The site on this DUF5615 domain-containing protein from Chloroflexota posed a problem of mixed chemistry. Its helices and loops set arginines and histidines beside acidic residues and hydrophobic side chains, and a binder had to accommodate them all within one surface. All structures and binding effects described here were computed, and none was measured.

The target sequence: MILLDHCVPRRYLRLLHEWGYDATLITEHIPADAPDRDVIALAIKLGAPLLTADLDFANILDYPPSDYGGIVVIRYEIQHEAEIDQTLQSALDDLYRDDLRGALVIVASGRYRVRR

The starting antibody Fv: VH: DVQLQESGPSLVKPSQTLSLTCSVTGDSVTSRAWSWIRKFPGNRLEYMGYVYSPTLISYNPSLKSRISITRDTSKNQYYLDLNSVTTEDTATYYCANESYDYWGQGTLVTVSA VL: DIVLTQSPATLSVTPGNSVSLSCRASQSVFILLHWYQQKSHESPRLLIKAASALESGIPSRFSGSGSGTDFTLSINSVETEDFGMYFCQQDSGFPSTFGGGTKLEIK

Predicted structure:
């Protein structure tokens, strides 16, 4: 199950389900203005990868990837939305079989990077 | 091209269930998530909820105890049921797709004794 | 719920002049804010998505800007077909919410 942060366009919830991934909005579990600490605590509690568009979660000093069930950060740009969607799908298809635990995945238009 | 059209009663009595149909043409009801939005007198818009599949349905918490949104893939339609209506549910009801770039024409529903 | 406050409530303008409409969110909605036009007896029409992306078929005199909590819809050289209601919508928090609208009317 993938947790979607409130900064991710809601259409990704449908896309993830269409691609065969179980997903839920984090705002159905905690308030939209909840601090990042509560977001992280929920992701850890559920053992769930976090999908976010907030680049703060890409800071490995603040959010060491080894502490989490996966952090997927999309660099969302409306003008490249279709290419970002395809890249995200490819990244999830590639990495879900190899386990997202301890991975930081950064998805941009046309490419993704994985850090551990 | 995708077209959406609302249908249903224009008058509903208090305490009854408001039931509306959205007919979808130019696309399959299974290909997207589909929403209901209403506009109250005084120009206030309210998101009501959406349906994509039996396992992906979302309702505005303010309506959660009263609302049901379902779909029928064989008729290419989706539905709104709003239980226990009051005069405060008088509004123009719209169906729309998930991206809100396609809307129905809207149907006014009046709740009155 | 995230409250969107639109100002002014009514804006009177002579065709040919430019205007700006404000939408302020009670908390950050990132760029997940959309603008709609609704004329009398019509359905809402999407103008701007994701704060600044002009929807296909919308005239270039419309533009959007902002992020976080403060957003602006601008109309350069208002035309007579532009009069009507304008709404903002956030799709960041749950549930999605709309602003109270700005009525654009002829001066």
């Amino acid at each position: 199950m993938i947790l979607l942060d409130h900064c991710v366009p809601r259409r990704y919830l449908r896309l993830l389900h269409e691609w065969g991934y179980d997903a839920t909005l984090i705002t159905e579990h905690i308030p939209a203005d909840a601090p990042d600490r509560d977001v992280i605590a929920l992701a850890i509690k559920l053992g769930a990868p976090l999908l976010t568009a907030d680049l703060d979660f890409a800071n490995i000093l603040d959010y060491p990837p080894s502490d989490y069930g996966g952090i997927v950060v999309i660099r969302y740009e409306i003008q490249h939305e279709a290419e970002i969607d395809q890249t995200l799908q490819s990244a999830l298809d590639d990495l879900y079989r190899d386990d997202l635990r301890g991975a930081l995945v950064i998805v941009a238009s046309g490419r993704y990077r994985v850090r551990r | 091209d995708v077209q959406l059209q609302e249908s249903g009663p224009s008058l509903v009595k208090p305490s009854q269930t408001l039931s509306l149909t959205c007919s979808v043409t130019g696309d399959s009801v299974t290909s997207r998530a589909w929403s209901w939005i209403r506009k109250f007198p005084g120009n206030r818009l309210e998101y009501m909820g959406y349906v994509y599949s039996p396992t992906l349905i979302s309702y505005n918490p303010s309506l959660k105890s009263r609302i049901s949104i379902t779909r029928d893939t064989s008729k290419n339609q989706y539905y709104l049921d709003l239980n226990s209506v009051t005069t405060e549910d008088t509004a123009t009801y719209y169906c729309a797709n998930e991206s809100y770039d396609y809307w129905g024409q809207g149907t006014l529903v009046t709740v009155s004794a | 719920d995230i409250v969107l406050t639109q100002s002014p409530a009514t804006l009177s303008v002579t065709p040919g002049n430019s205007v700006s409409l404000s939408c302020r969110a009670s908390q950050s909605v990132f760029i997940l804010l959309h603008w709609y036009q609704q004329k009398s007896h019509e359905s809402p029409r999407l103008l701007i998505k994701a704060a600044s992306a002009l929807e296909s078929g919308i005239p270039s005199r419309f533009s959007g800007s902002g992020s976080g909590t403060d957003f602006t819809l601008s109309i350069n050289s208002v035309e007579t077909e532009d009069f009507g209601m304008y709404f903002c919508q956030q799709d960041s928090g749950f549930p999605s919410t709309f602003g109270g609208g700005t009525k654009l009317e002829i001066k």

The prefixes H: and L: mark the binder's heavy and light chains, and unprefixed residues belong to the target. Numbering runs sequentially along each chain. Each design was built on the incumbent, the best one so far.

## Design 1

H:serine 99 to aspartate was paired with L:serine 92 to histidine. The first serine had no steady target contact, while the second hydrogen-bonded to the His6 backbone. The binder was predicted to rank far below the starting design, with no reliable placement on the target. A bulky ring may have crowded His6, though the added charge could also have been responsible.

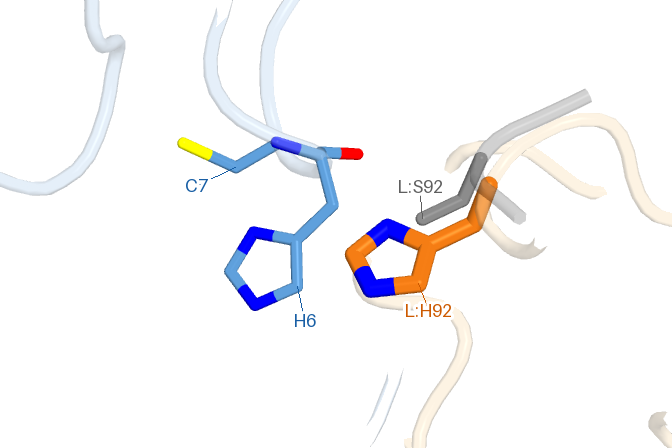
L:serine 92 to histidine near His6 and Cys7, with the old side chain gray, the new one orange and the target's residues blue. The close-ups each come from a single predicted structure, whose polar contacts are dashed; the text goes by what most predictions agree on, which may be fewer bonds.

## Design 2

H:tyrosine 52 to arginine and L:glutamine 27 to arginine replaced residues lying against Arg14 and Asp33, respectively. Together they produced much looser predicted binding and no dependable pose. Placing a cation beside Arg14 was one plausible cost.

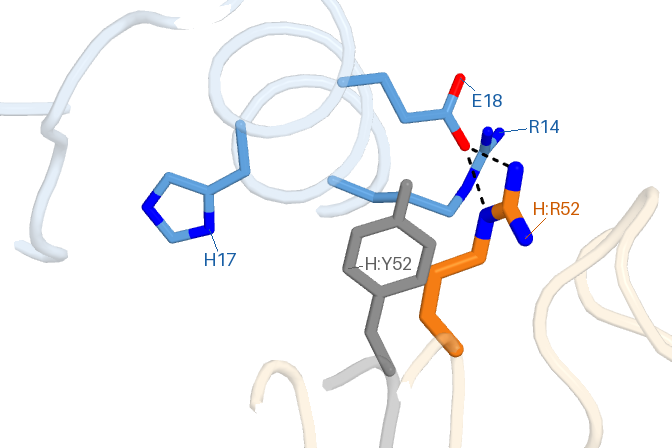
H:tyrosine 52 to arginine, with Arg14, His17 and Glu18.

## Design 3

L:glycine 93 to aspartate altered a CDR-L3 residue whose backbone hydrogen-bonded to Arg10. This edit alone sharply worsened predicted binding and left the pose uncertain. The loop probably needed glycine's small size or backbone freedom to approach the arginine.

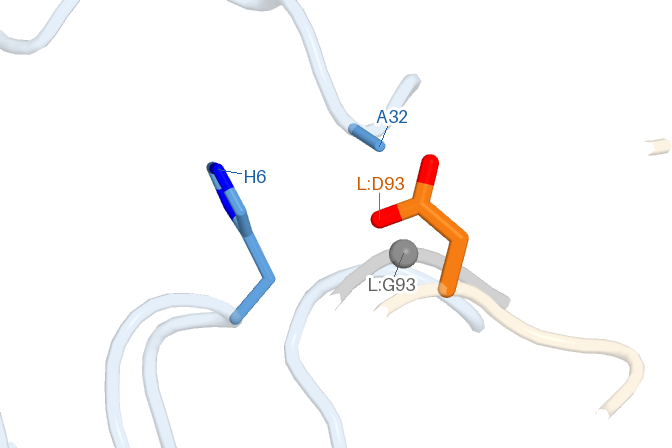
L:glycine 93 to aspartate, with His6 and Ala32.

## Design 4

H:alanine 33 to leucine enlarged a CDR-H1 residue that only grazed Arg14, and L:valine 29 to isoleucine changed one with no steady contact. Predicted binding went up, and this design became the incumbent.

The leucine packed against Arg14, while the isoleucine stayed out of contact. H:Ser58 gained a hydrogen bond to Glu28 and H:Glu98 reached Arg11, although H:Arg32 now sat near the like charge of Arg14. Covering the arginine's nonpolar stem may have helped, but the edits were not separated.

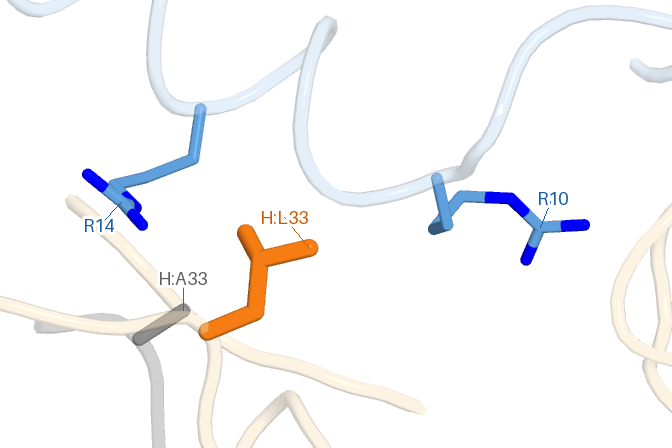
H:alanine 33 to leucine, with Arg10 and Arg14.

## Design 5

H:arginine 32 to glutamate reversed the charge near Arg14, and H:serine 58 to lysine replaced the hydrogen-bond partner of Glu28. Judged against the incumbent, the variant's modelled hold was looser.

The lysine formed a salt bridge with Glu28 and H:Tyr52 gained contact with Glu18, but the glutamate hardly reached Arg14 and L:Ile2 left Ala32. Exposed ion pairs often repay little of the cost of shedding water, which may be why better-matched charges did not suffice.

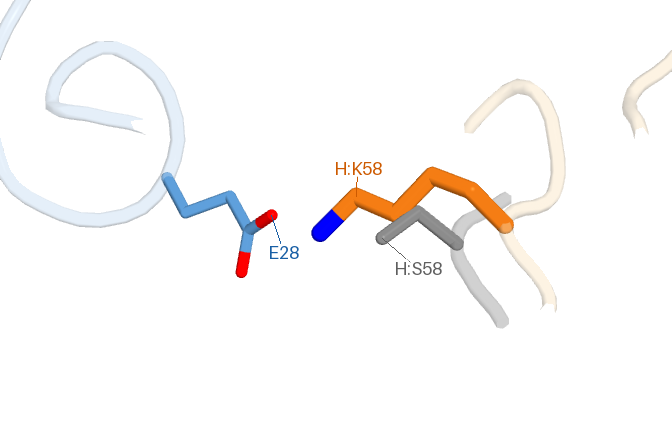
H:serine 58 to lysine, with Glu28.

## Design 6

H:serine 31 to aspartate changed a residue at the fringe of Arg14. L:aspartate 91 to glutamine neutralized one that held Arg10 through a salt bridge, packing and a backbone hydrogen bond. The binder was expected to rank far below the incumbent, and no convincing complex emerged. Losing the charge opposite Arg10 seemed the likelier cause.

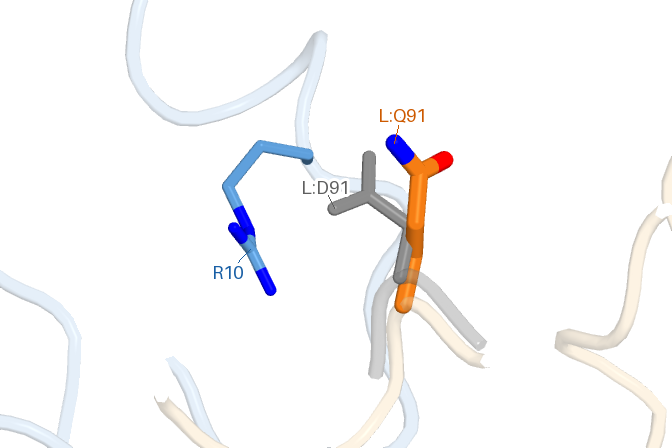
L:aspartate 91 to glutamine beside Arg10, overlaid on the earlier design's pose.

## Design 7

H:tyrosine 52 to glutamine removed the ring resting on Arg14, while L:serine 28 to asparagine altered a residue that brushed His6. The pair produced far looser predicted binding, without a settled pose. Glutamine added no positive charge, hinting that the ring itself mattered, as aromatic faces pair well with arginine.

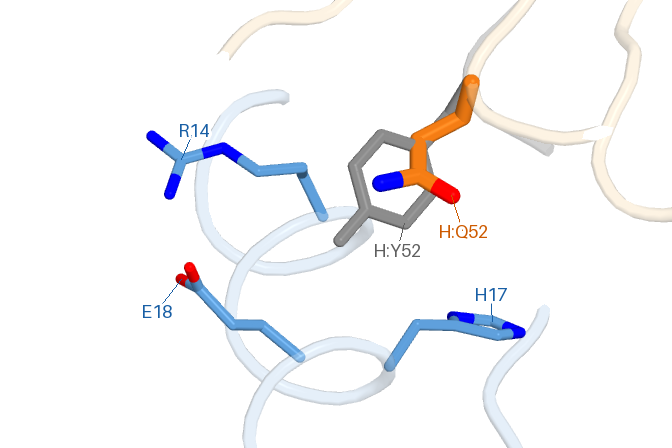
H:tyrosine 52 to glutamine with Arg14, His17 and Glu18, overlaid on the earlier design's pose.

## Design 8

H:tyrosine 52 to leucine came with H:glutamate 98 to aspartate. Both original residues packed on Arg14, and the glutamate also formed a salt bridge with it and touched Arg11. The combination worsened predicted binding.

The leucine lay against His17 instead of Arg14, and the shorter aspartate kept the salt bridge but lost Arg11. H:Tyr50 gained Leu13 and Leu25, but H:Leu33 left Arg14, H:Leu56 left Leu13 and L:Lys49 left Ile78. The salt bridge apparently could not compensate for thinner packing around it.

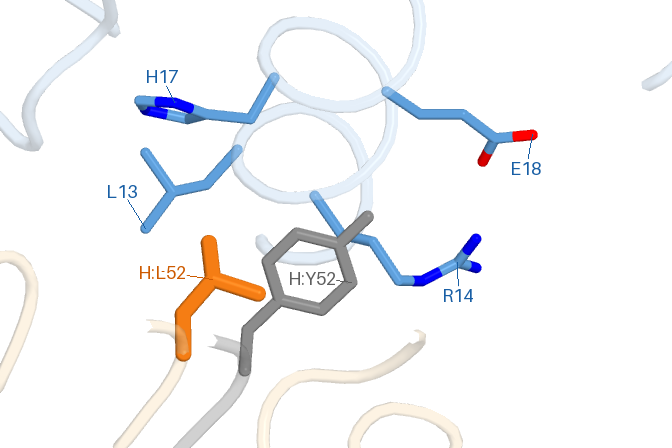
H:tyrosine 52 to leucine, with Leu13, Arg14, His17 and Glu18.

## Design 9

H:leucine 33 to valine shortened a side chain packed against Arg14. Predicted binding went down. Valine still touched Arg14, H:Tyr50 gained Leu13 and H:Arg32 moved off the like charge, so the contacts did not explain the decline. Leucine's longer reach perhaps gave a closer fit.

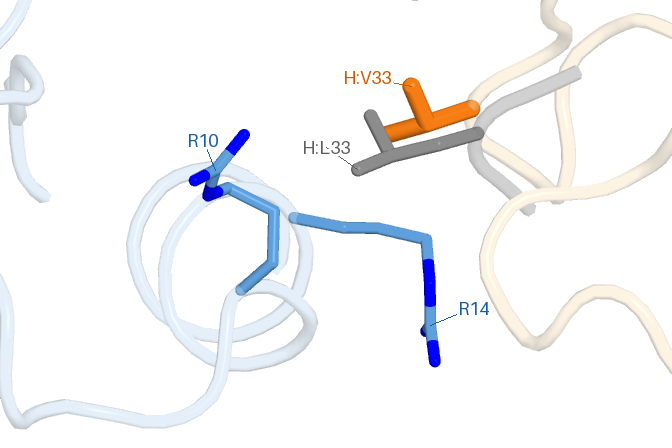
H:leucine 33 to valine, with Arg10 and Arg14.

## Design 10

L:glutamine 27 to methionine replaced a residue that packed on Ala32 and Asp33 and hydrogen-bonded to their backbone. L:glycine 93 to lysine added a side chain where the loop bonded to Arg10. The variant's predicted hold was far looser, and its placement was unresolved. Methionine lacked the amide for those bonds, and position 93 had now fared badly with either charge, consistent with a need for glycine.

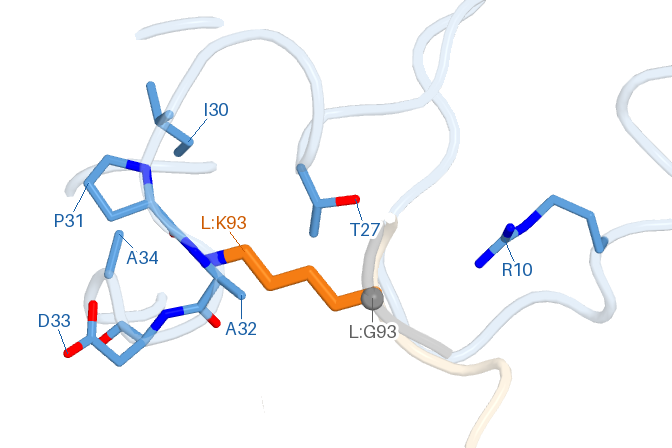
L:glycine 93 to lysine with Arg10, Thr27 and the stretch from Ile30 to Ala34, overlaid on the earlier design's pose.

## Design 11

H:serine 58 to glycine removed the CDR-H2 hydroxyl that bonded to Glu28. The binder was predicted to rank above the incumbent and took its place. Glycine made no steady contact, but L:Phe94 now packed on Leu25. The extra room or flexibility may have let neighbors settle, which would also fit the poorer result with lysine here.

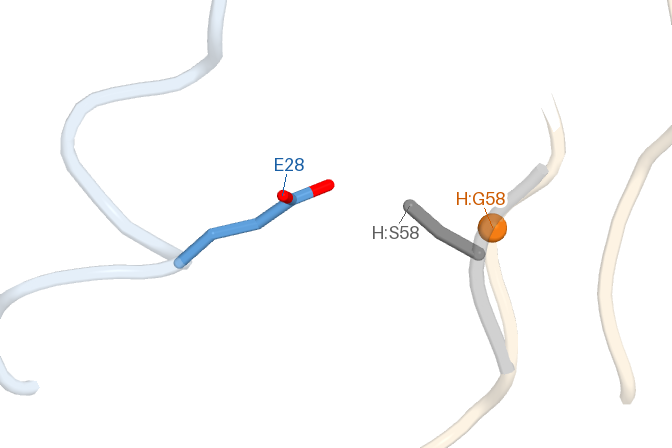
H:serine 58 to glycine, with Glu28.

## Design 12

H:tyrosine 52 to lysine and H:glutamate 98 to glycine replaced the ring on Arg14 and the acid that paired with Arg14 and touched Arg11. They produced much looser computed binding, with no credible pose. Arg14 had probably lost too much, with two partners gone and a like charge introduced.

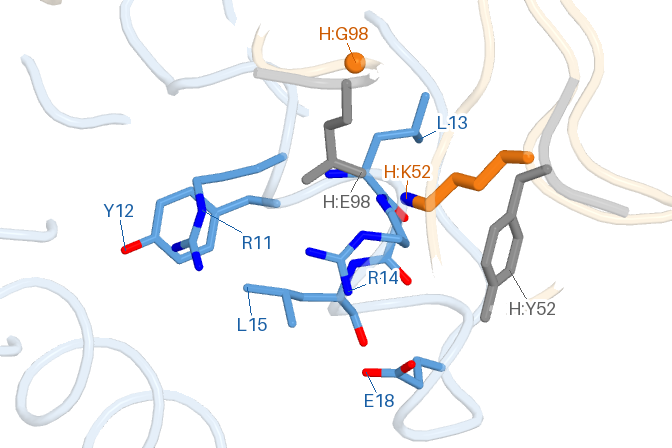
H:tyrosine 52 to lysine and H:glutamate 98 to glycine with Arg11 through Leu15 and Glu18, overlaid on the earlier design's pose.

## Design 13

H:serine 31 to arginine and H:leucine 33 to phenylalanine enlarged two residues at Arg14, the first skimming it and the second packed against it. The pair weakened predicted binding.

The arginine only grazed Arg14 and Glu18. Phenylalanine spanned Arg10, Leu13 and Arg14, and H:Tyr52 gained His17 and Glu18, but H:Glu98 lost its packing on Arg11 and L:Asp91 its packing on Arg10. The added bulk may have displaced those acids.

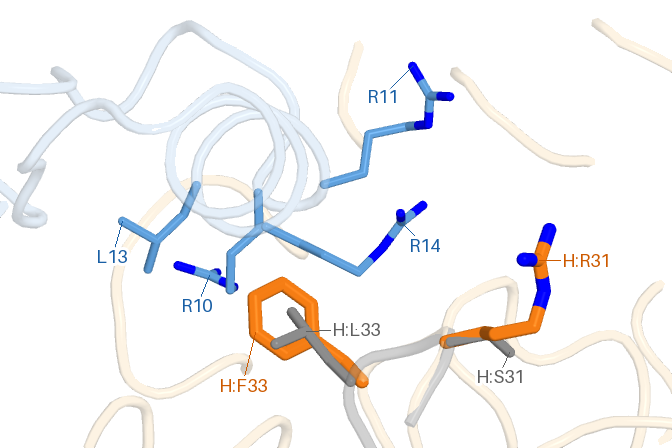
H:leucine 33 to phenylalanine and H:serine 31 to arginine, with Arg10, Arg11, Leu13 and Arg14.

## Design 14

H:leucine 33 to isoleucine reshaped a contact with Arg14, and L:aspartate 91 to leucine removed the salt bridge to Arg10. Predicted binding fell steeply, and no trustworthy pose remained. As with glutamine at L:91, Arg10 presumably missed its counter-charge, though isoleucine, branched like valine, may have added to the cost.

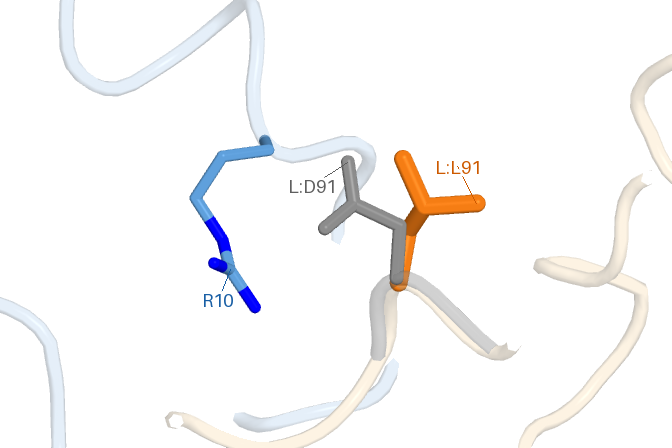
L:aspartate 91 to leucine beside Arg10, overlaid on the earlier design's pose.

## Design 15

H:arginine 32 to tyrosine removed the like charge near Arg14, and L:phenylalanine 30 to leucine replaced a ring packed on Cys7 and Ala53. The variant's modelled hold was far looser than the incumbent's.

Tyrosine packed on Arg14, leucine kept both of the ring's partners, and contacts appeared at Glu18 and Ile78. However, L:Asp91 lost its packing and backbone hydrogen bond to Arg10. Either edit may have shifted the binder enough to disturb that anchor.

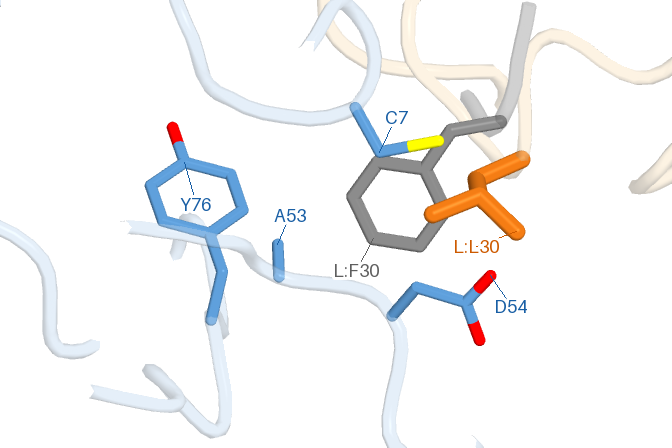
L:phenylalanine 30 to leucine, with Cys7, Ala53, Asp54 and Tyr76.

## Design 16

H:serine 53 to threonine changed a residue without steady contact. L:serine 92 to glycine trimmed one that hydrogen-bonded to the His6 backbone and, through its own backbone, to Arg10. The binder was predicted to rank above the incumbent and replaced it.

Threonine stayed out of contact, and glycine kept only the Arg10 bond. L:Gln27 and the L:Ser28 backbone gained hydrogen bonds to His6, and H:Tyr52 gained one to Glu18. Removing the side chain may have let His6 settle against CDR-L1, although a contribution from threonine could not be excluded.

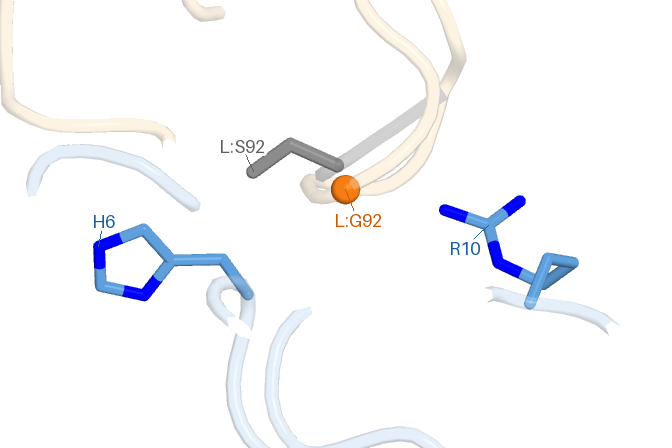
L:serine 92 to glycine, with His6 and Arg10.

## Design 17

L:isoleucine 31 to leucine altered a contact with Tyr76, and L:glycine 92 to proline stiffened the backbone bonded to Arg10. Together they produced far looser predicted binding.

Leucine lost Tyr76. Proline packed on His6, Val8, Pro9 and Arg10, and H:Leu33 reached Arg10, but both backbone bonds from L:92 and L:93 to that arginine vanished. L:Gln27 also lost its His6 bond, and L:Phe94 left Leu25. The rigid ring probably distorted the loop, trading well-aligned hydrogen bonds for less useful packing.

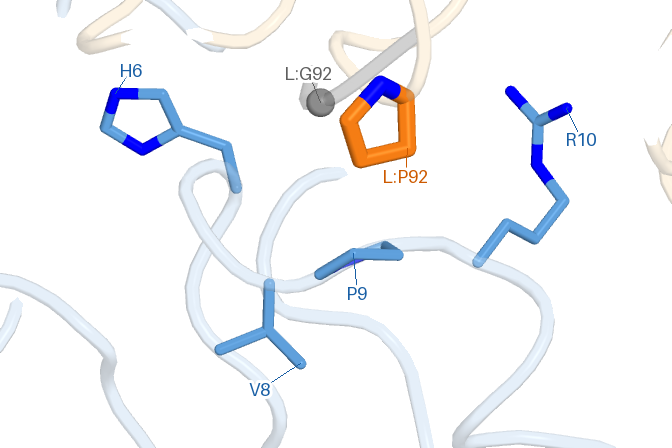
L:glycine 92 to proline, with His6, Val8, Pro9 and Arg10.

## What the target favored

Design 16 was the best overall, with a confidently modelled interface and far better predicted binding than the start. It carried H:Leu33, H:Thr53, H:Gly58, L:Ile29 and L:Gly92.

Its sequence: VH: DVQLQESGPSLVKPSQTLSLTCSVTGDSVTSRLWSWIRKFPGNRLEYMGYVYTPTLIGYNPSLKSRISITRDTSKNQYYLDLNSVTTEDTATYYCANESYDYWGQGTLVTVSA VL: DIVLTQSPATLSVTPGNSVSLSCRASQSIFILLHWYQQKSHESPRLLIKAASALESGIPSRFSGSGSGTDFTLSINSVETEDFGMYFCQQDGGFPSTFGGGTKLEIK

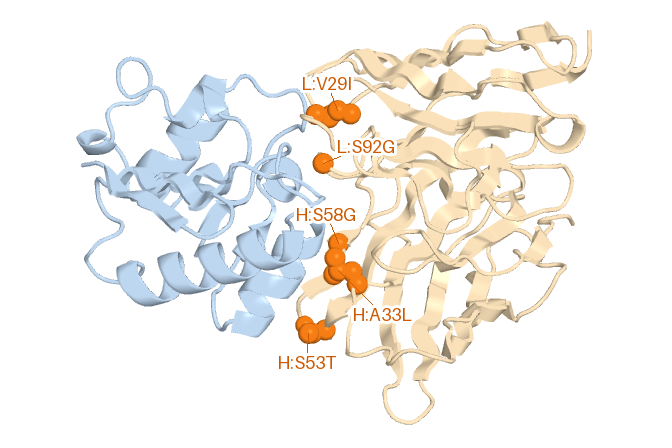
The final complex, with the target pale blue, the binder pale orange and side chains differing from the start as orange spheres.

The predictions favored a tailored surround for two target arginines. Arg10 was best served by an acid at L:91 and glycines at L:92 and L:93. Arg14 was best served by glutamate at H:98, an aromatic ring at H:52 and leucine at H:33. Around them, L:Gln27 supplied hydrogen bonds to the His6 and Asp33 loops, while L:Phe30, L:Ile31 and L:Leu32 covered the patch from Cys7 to Tyr76. At H:58, glycine outperformed a hydrogen-bonding serine.

The predictions disfavored neutralizing or shortening the acids, replacing H:Tyr52, adding bulk or rigidity at L:92 and L:93, and gaining contacts at the expense of the hold on Arg10. Most of these lessons rested on paired edits, and the isolated evidence concerned L:93, H:33 and H:58.